Mutational analysis of a nanobody designed against a Phascolarctobacterium head-tail connector protein

The target was a head-tail connector protein from Phascolarctobacterium, or possibly one domain of it.

Target sequence: MNFRIVDRPRAEPVSLDEIRCYLRVDSNDDDLLLGSLITVARSYCENYQRRAYMMQTLELTTDKCLIELPRSEELQRIEWVEINGEIIPDDWYTVKRCLLAIVELNVLTDKPVTVRYVTGVESAEAVQAEVKQAICLLVSHWYENRIAVITDAAPKELPLGVKALLDMGRVISL

Starting nanobody, numbered sequentially like the target: QVQLQESGGGLVQAGGSLRLSCAASGNTFSSSSYGWYRQAPGKEREFVAAILSGGDTGYADSVKGRFTISRDNAKNTVYLQMNSLKPEDTAVYYCASRNNEYWGQGTQVTVSS

This is the structural model for those sequences.
């Protein structure tokens, strides 16, 4: 599946206040760095689980008429469907919600189909606790190892348990 | 601007056939997609058939195998060939263009048993 993020989330599952508390950081001096690390950690977790956490807009381009939308467990709406550059009315397809949303075209085509859709939750409270924990572990790891000795021979591996936490909610297509 | 005018409706016996036409006025016919919709009294308007600018077609399940949508770019006209008509096909049929931006006034189809 070849999709892209066209509108990134406007909020993160873990706030700066929460990450400062987790790390026991008493000042705002590193807020710019910590904010960047939260974004990277969230993006990593989203890619690992193949899920969208906070509300965001995705576009999928495919040549299929039966279309499984990536990261659509929390589909909010379809903004439009386009066949060969031509936006079609919503009457020309149906949407079924299984684990992922499935769009079925009423038109048979071999031309490119693009679906633009909004998916994810509005509130960080609705994001799974294991995801928030994984984000905190990743930020902690990178924050501490960003200053880490260049001569450290240890590989830059994920912290213990991050993959275990994320495997609890991992989406498997089809 | 695009204007759409349906024609070809009428009264027909069950099992009969009708061909509806949708004449489009404007310069963009060949680059536009078109749909046929219908609305029976007391019901919501429903999708019947679609034809894309490239010629691909699609149909509602209730009309597959009985209805055929086609287009003639030289005449700026979209057609709906309706075969094996049933009383439940009775409705006002509407032509719509380009993401339902433009609509015709409709043509009545009545199928008697």

All structures and effects on binding were computed from modelled interfaces, and none was measured.

1. Y34M in CDR1 and G58Y in CDR2 were together predicted to be very harmful relative to the starting design, the initial template. Y34 had only grazed target W92, and G58 had lain lightly against target N106 and V107. The mutant could not be placed with confidence. An aromatic ring may not have fitted where glycine had been, although Y34M could also have contributed.

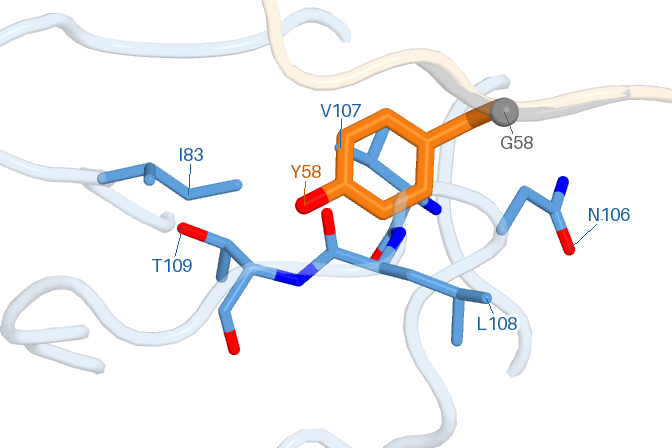
G58Y laid onto the template's pose near target I83 and N106 to T109, with the old residue gray, the new one orange and target residues blue. Here and below, any dashes link polar atoms that lie close in one sampled model; the discussion ignores those that don't recur across predictions.

2. The design carrying S31K in CDR1 and A50V in CDR2 underperformed the template by a wide margin in silico. S31 had been marginal to target E86, while A50 had packed against target W92. Although lysine might have complemented the glutamate, no reliable complex emerged. Branched valine possibly crowded the tryptophan.

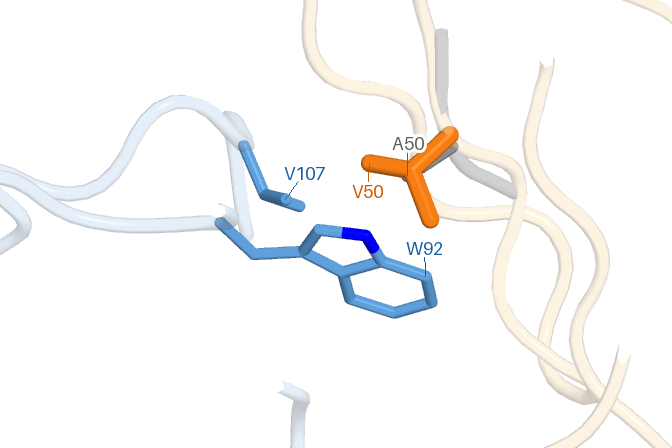
A50V beside target W92 and V107.

3. S53D and Y59R, both in CDR2, were predicted to be harmful. S53 had hydrogen-bonded to target E86, whereas aspartate set a negative charge beside that carboxylate, probably repelling it. The backbone hydrogen bond between Y59 and target N106 was also lost, and R59 made only glancing contact there.

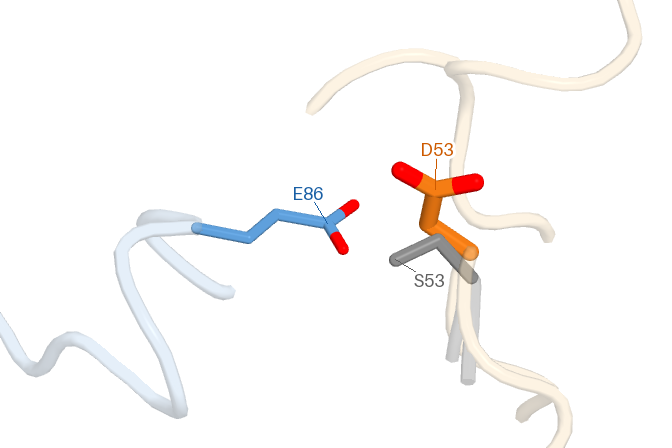
S53D beside target E86.

4. With Y59T in CDR2 and N100K in CDR3, the nanobody outperformed the template in silico. T59 retained the backbone bond to target N106. K100 still packed against target P89 but replaced the hydrogen bond to target D91 with a salt bridge. Nearby, binder R98 gained packing and a salt bridge with target E86, plus a hydrogen bond to the backbone of target I87. Better charge pairing plausibly outweighed the loss of binder S33's backbone bond to E86 and packing on target W92, and of binder Y37's bond to D91. Both mutations were carried forward in the new template.

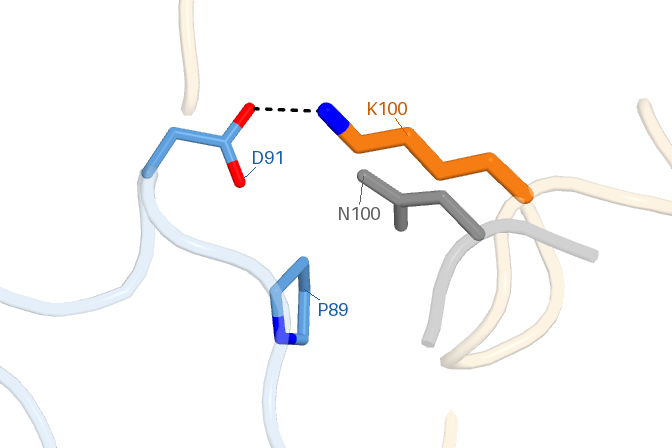
N100K beside target P89 and D91.

5. The CDR2 pair T57L and G58I was predicted to be strongly harmful. T57 had formed a backbone hydrogen bond with target L108, next to the light contact of G58 with target N106 and V107. No dependable pose was obtained. Backbone pairing needs the chains to approach closely, which the added bulk may have prevented.

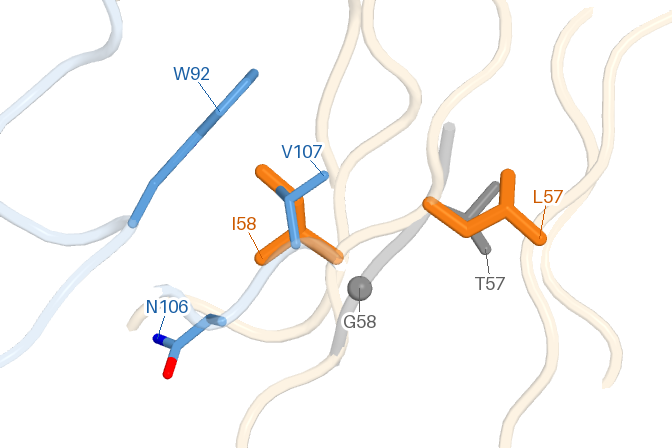
G58I and T57L laid onto the template's pose near target W92, N106 and V107.

6. Combining A50F and L52T in CDR2 gave a design that underperformed badly in silico. F50 kept the contact with target W92 and reached target V107. However, L52 had packed against target I83, W92 and V107, and the smaller, polar threonine merely brushed target E86. Binder D56 lost its packing on target T109 and salt bridge with target K111, and binder T57 its backbone bond to target L108. The ring apparently could not compensate for this loosening of CDR2.

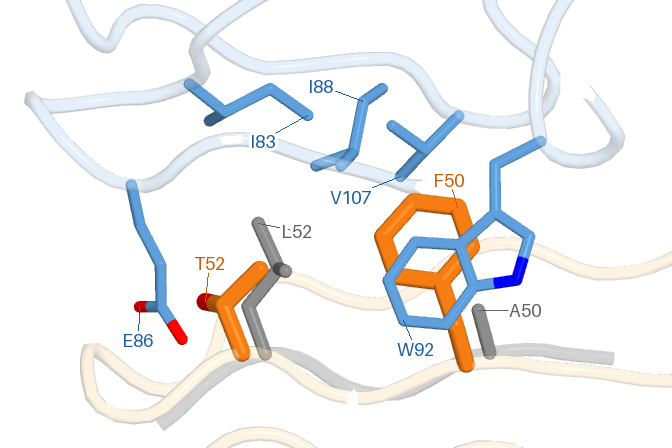
L52T and A50F near target I83, E86, I88, W92 and V107.

7. In CDR1, S33D with Y34K was predicted to be very harmful. S33 had hydrogen-bonded to target E86. D33 packed against target W92 but brought a like charge close to E86, which also lost its bond to binder S53 and its packing with binder R98. K34, like the tyrosine, scarcely met W92. As in design 3, repulsion near E86 was a likely cause.

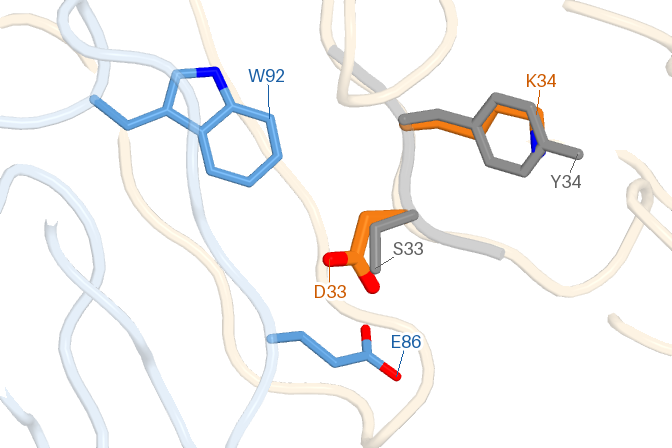
S33D and Y34K near target E86 and W92.

8. A design with L52F and S53N in CDR2 greatly underperformed the template in silico. L52 had nestled against target I83, W92 and V107, and S53 had bonded to target E86. The replacements preserved hydrophobic and polar character, respectively, yet the model found no convincing pose. Both were larger, suggesting that size mattered at one or both positions.

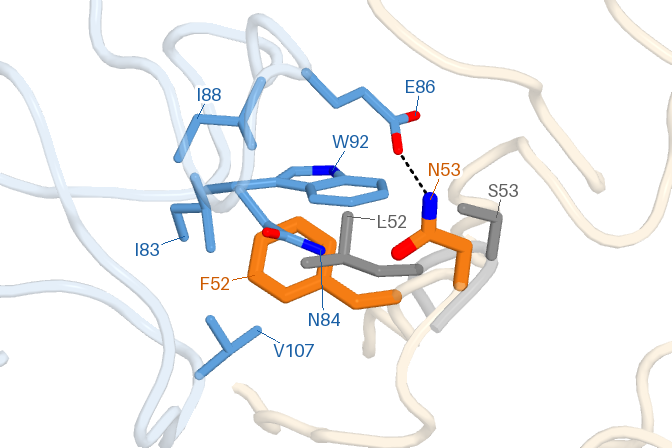
L52F and S53N near target I83, N84, E86, I88, W92 and V107.

9. Y34F in CDR1 and G58L in CDR2 were jointly predicted to be highly harmful. The original residues had only skimmed the target, Y34 at W92 and G58 at N106 and V107, but the mutant's placement was uncertain. Because Y34F removed just a hydroxyl group, leucine in place of glycine was the likelier cause.

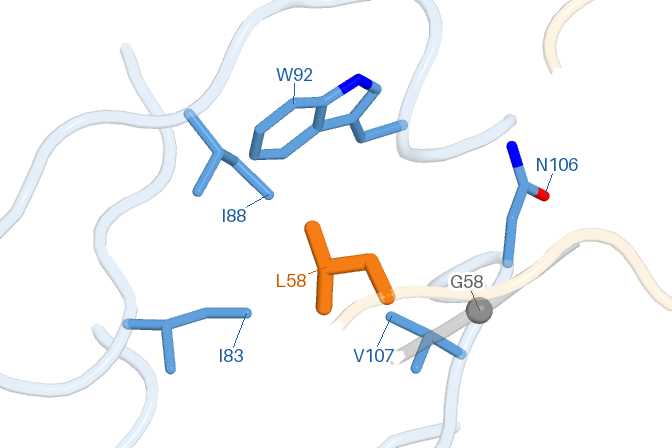
G58L near target I83, I88, W92, N106 and V107.

10. Pairing D56N with G58I in CDR2 led the nanobody to underperform severely in silico. D56 had packed against and hydrogen-bonded to target T109, and formed a salt bridge with target K111, despite lying near the acidic target D110. Asparagine removed the charge needed for that bridge. No trustworthy complex resulted, but G58I had also been present in design 5, so the cost of D56N itself remained unclear.

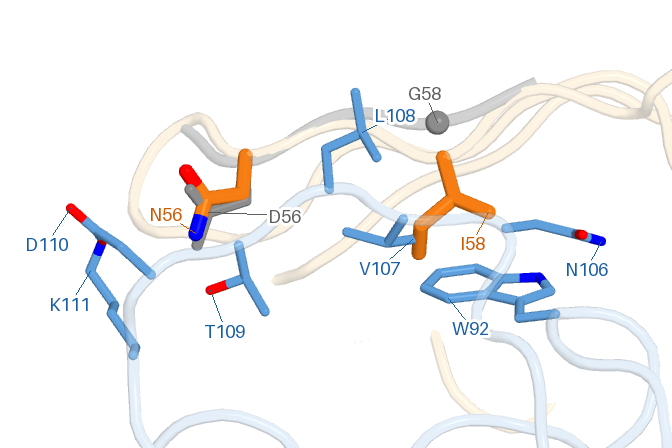
D56N and G58I laid onto the template's pose near target W92 and N106 to K111.

11. S33N in CDR1 with K100Y in CDR3 was predicted to do substantial harm. N33 packed against target E86 and W92 but lacked the serine's hydrogen bond to E86. Y100 still rested on target P89 but, being uncharged, gave up the salt bridge with target D91. E86 also lost its bond to binder S53 and its bridge to binder R98. Packing seemed a poor substitute for polar partners at these acidic residues.

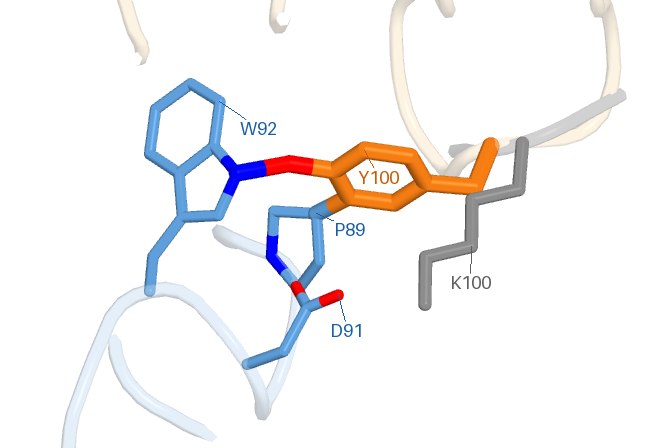
K100Y near target P89, D91 and W92.

12. The design bearing A50V and G58A in CDR2 underperformed by a large margin in silico. A50 had sat against target W92, and G58 close to target N106 and V107. These modest enlargements left no credible pose, consistent with a tight fit, although their effects could not be separated.

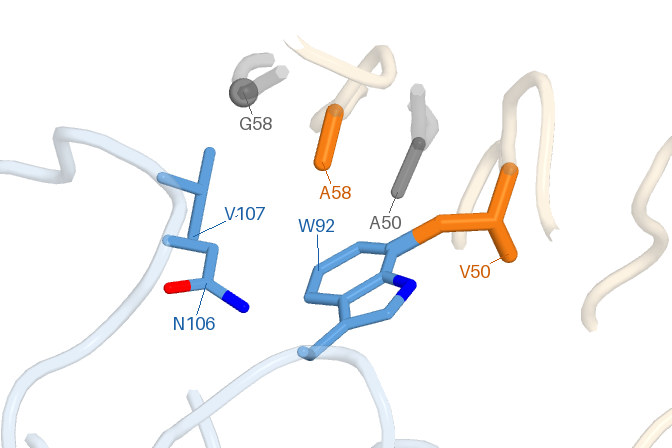
A50V and G58A near target W92, N106 and V107.

13. A50G and T57A, also in CDR2, were together predicted to be helpful. G50 only grazed target W92 and V107, giving up the alanine's packing on W92, while A57 preserved the backbone bond to target L108. Binder T59 gained further backbone hydrogen bonding to target N106. Binder L52 traded packing on target V107 for E86, and binder R98 traded target W92 for P89. Smaller side chains may have let the surfaces settle together, though neither mutation was tested alone. This design became the template.

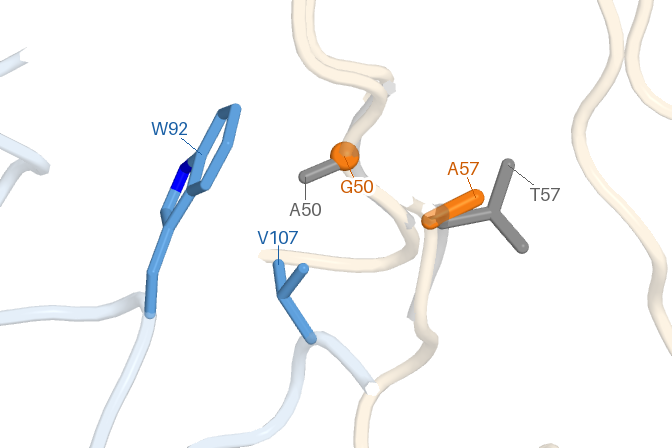
T57A and A50G near target W92 and V107.

14. Introducing I51Y and L52E into CDR2 was predicted to be severely harmful. I51 had made little contact with target W92, whereas L52 had packed against target I83, E86 and W92. The complex could not be modelled with confidence. Glutamate probably suited this site poorly, since it would put a charge against hydrophobic side chains and near another acid.

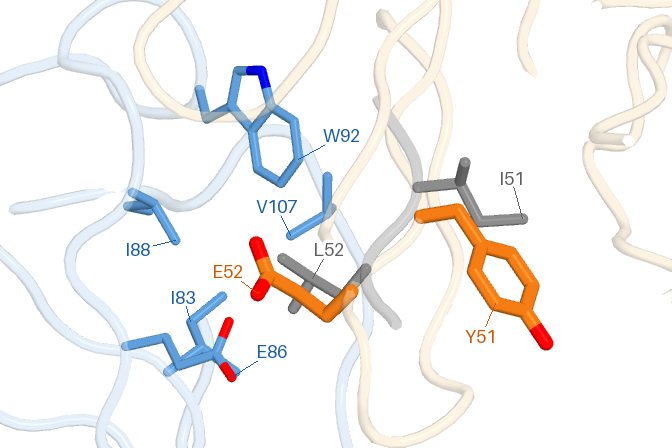
L52E and I51Y near target I83, E86, I88, W92 and V107.

15. With D56L in CDR2 and R98H in CDR3, the design underperformed heavily in silico. L56 packed against target I83, abandoning the aspartate's interactions with target T109 and K111. The shorter, mostly neutral H98 kept contact with target P89 but lost the salt bridge to target E86 and the backbone bond to target I87. Binder Y37's bond to target W92 and binder A57's to target L108 also disappeared. Losing charge pairs in both loops probably accounted for the decline.

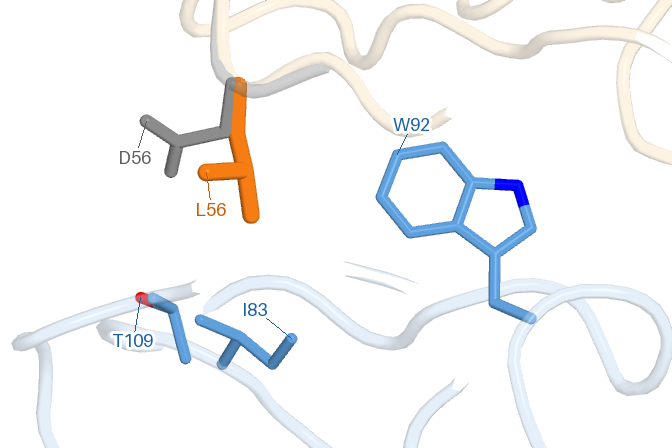
D56L, with the old binder laid onto the new pose, near target I83, W92 and T109.

16. The CDR2 combination of I51Y and D56P was predicted to be very harmful. Y51 remained peripheral to target W92, and P56, unlike the aspartate that had engaged target T109 and K111, held no stable contact. The pose shifted, with loss of backbone bonds from binder A57 to target L108 and binder T59 to target N106, and of the salt bridge between binder R98 and target E86. Proline may have distorted the loop as well as removing its charge.

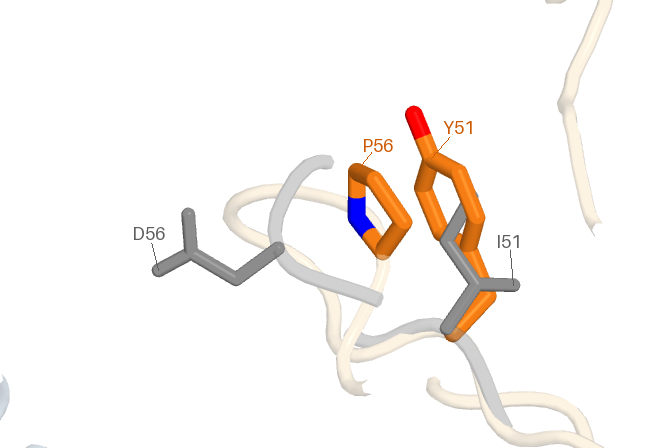
D56P and I51Y, with the old binder laid onto the new pose and no target residue close enough to be drawn.

Design 13 was the best overall. Carrying A50G, T57A, Y59T and N100K, it far outperformed the starting nanobody in silico and had a confidently predicted interface.

Final sequence: QVQLQESGGGLVQAGGSLRLSCAASGNTFSSSSYGWYRQAPGKEREFVAGILSGGDAGTADSVKGRFTISRDNAKNTVYLQMNSLKPEDTAVYYCASRNKEYWGQGTQVTVSS

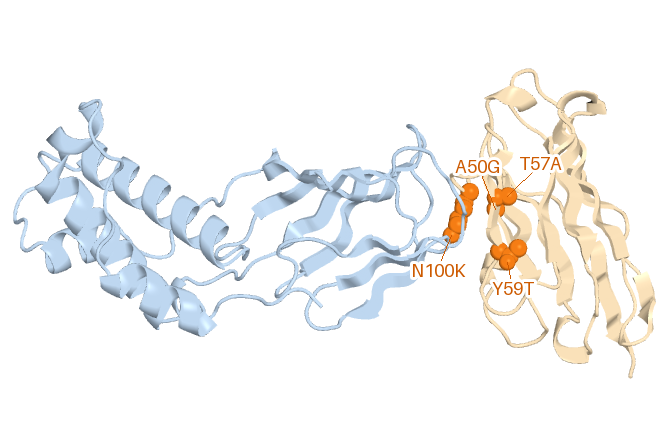
The final complex, with the target pale blue, the binder pale orange and side chains that differ from the start shown as orange spheres.

Although mutations were always made in pairs, the predictions consistently favored complementary charges around a closely fitted center. On the binder, that meant R98 and K100 opposite target E86 and D91, with both packing on target P89, and the small hydrogen-bonding S33 and S53 also facing E86. Binder D56 supplied an acidic partner for target K111 and a hydrogen bond to target T109. Target W92 was met by the aromatic framework residues Y37 and F47 and by binder L52, a medium-sized hydrophobic side chain that also reached target I83.

The models also favored small residues at binder positions 50 and 57, glycine at 58 and threonine at 59, with the backbones of 57 and 59 pairing with target L108 and N106. They disfavored designs that added acids near target E86, enlarged binder positions 50 or 58, replaced L52, or removed the charges at 56, 98 or 100.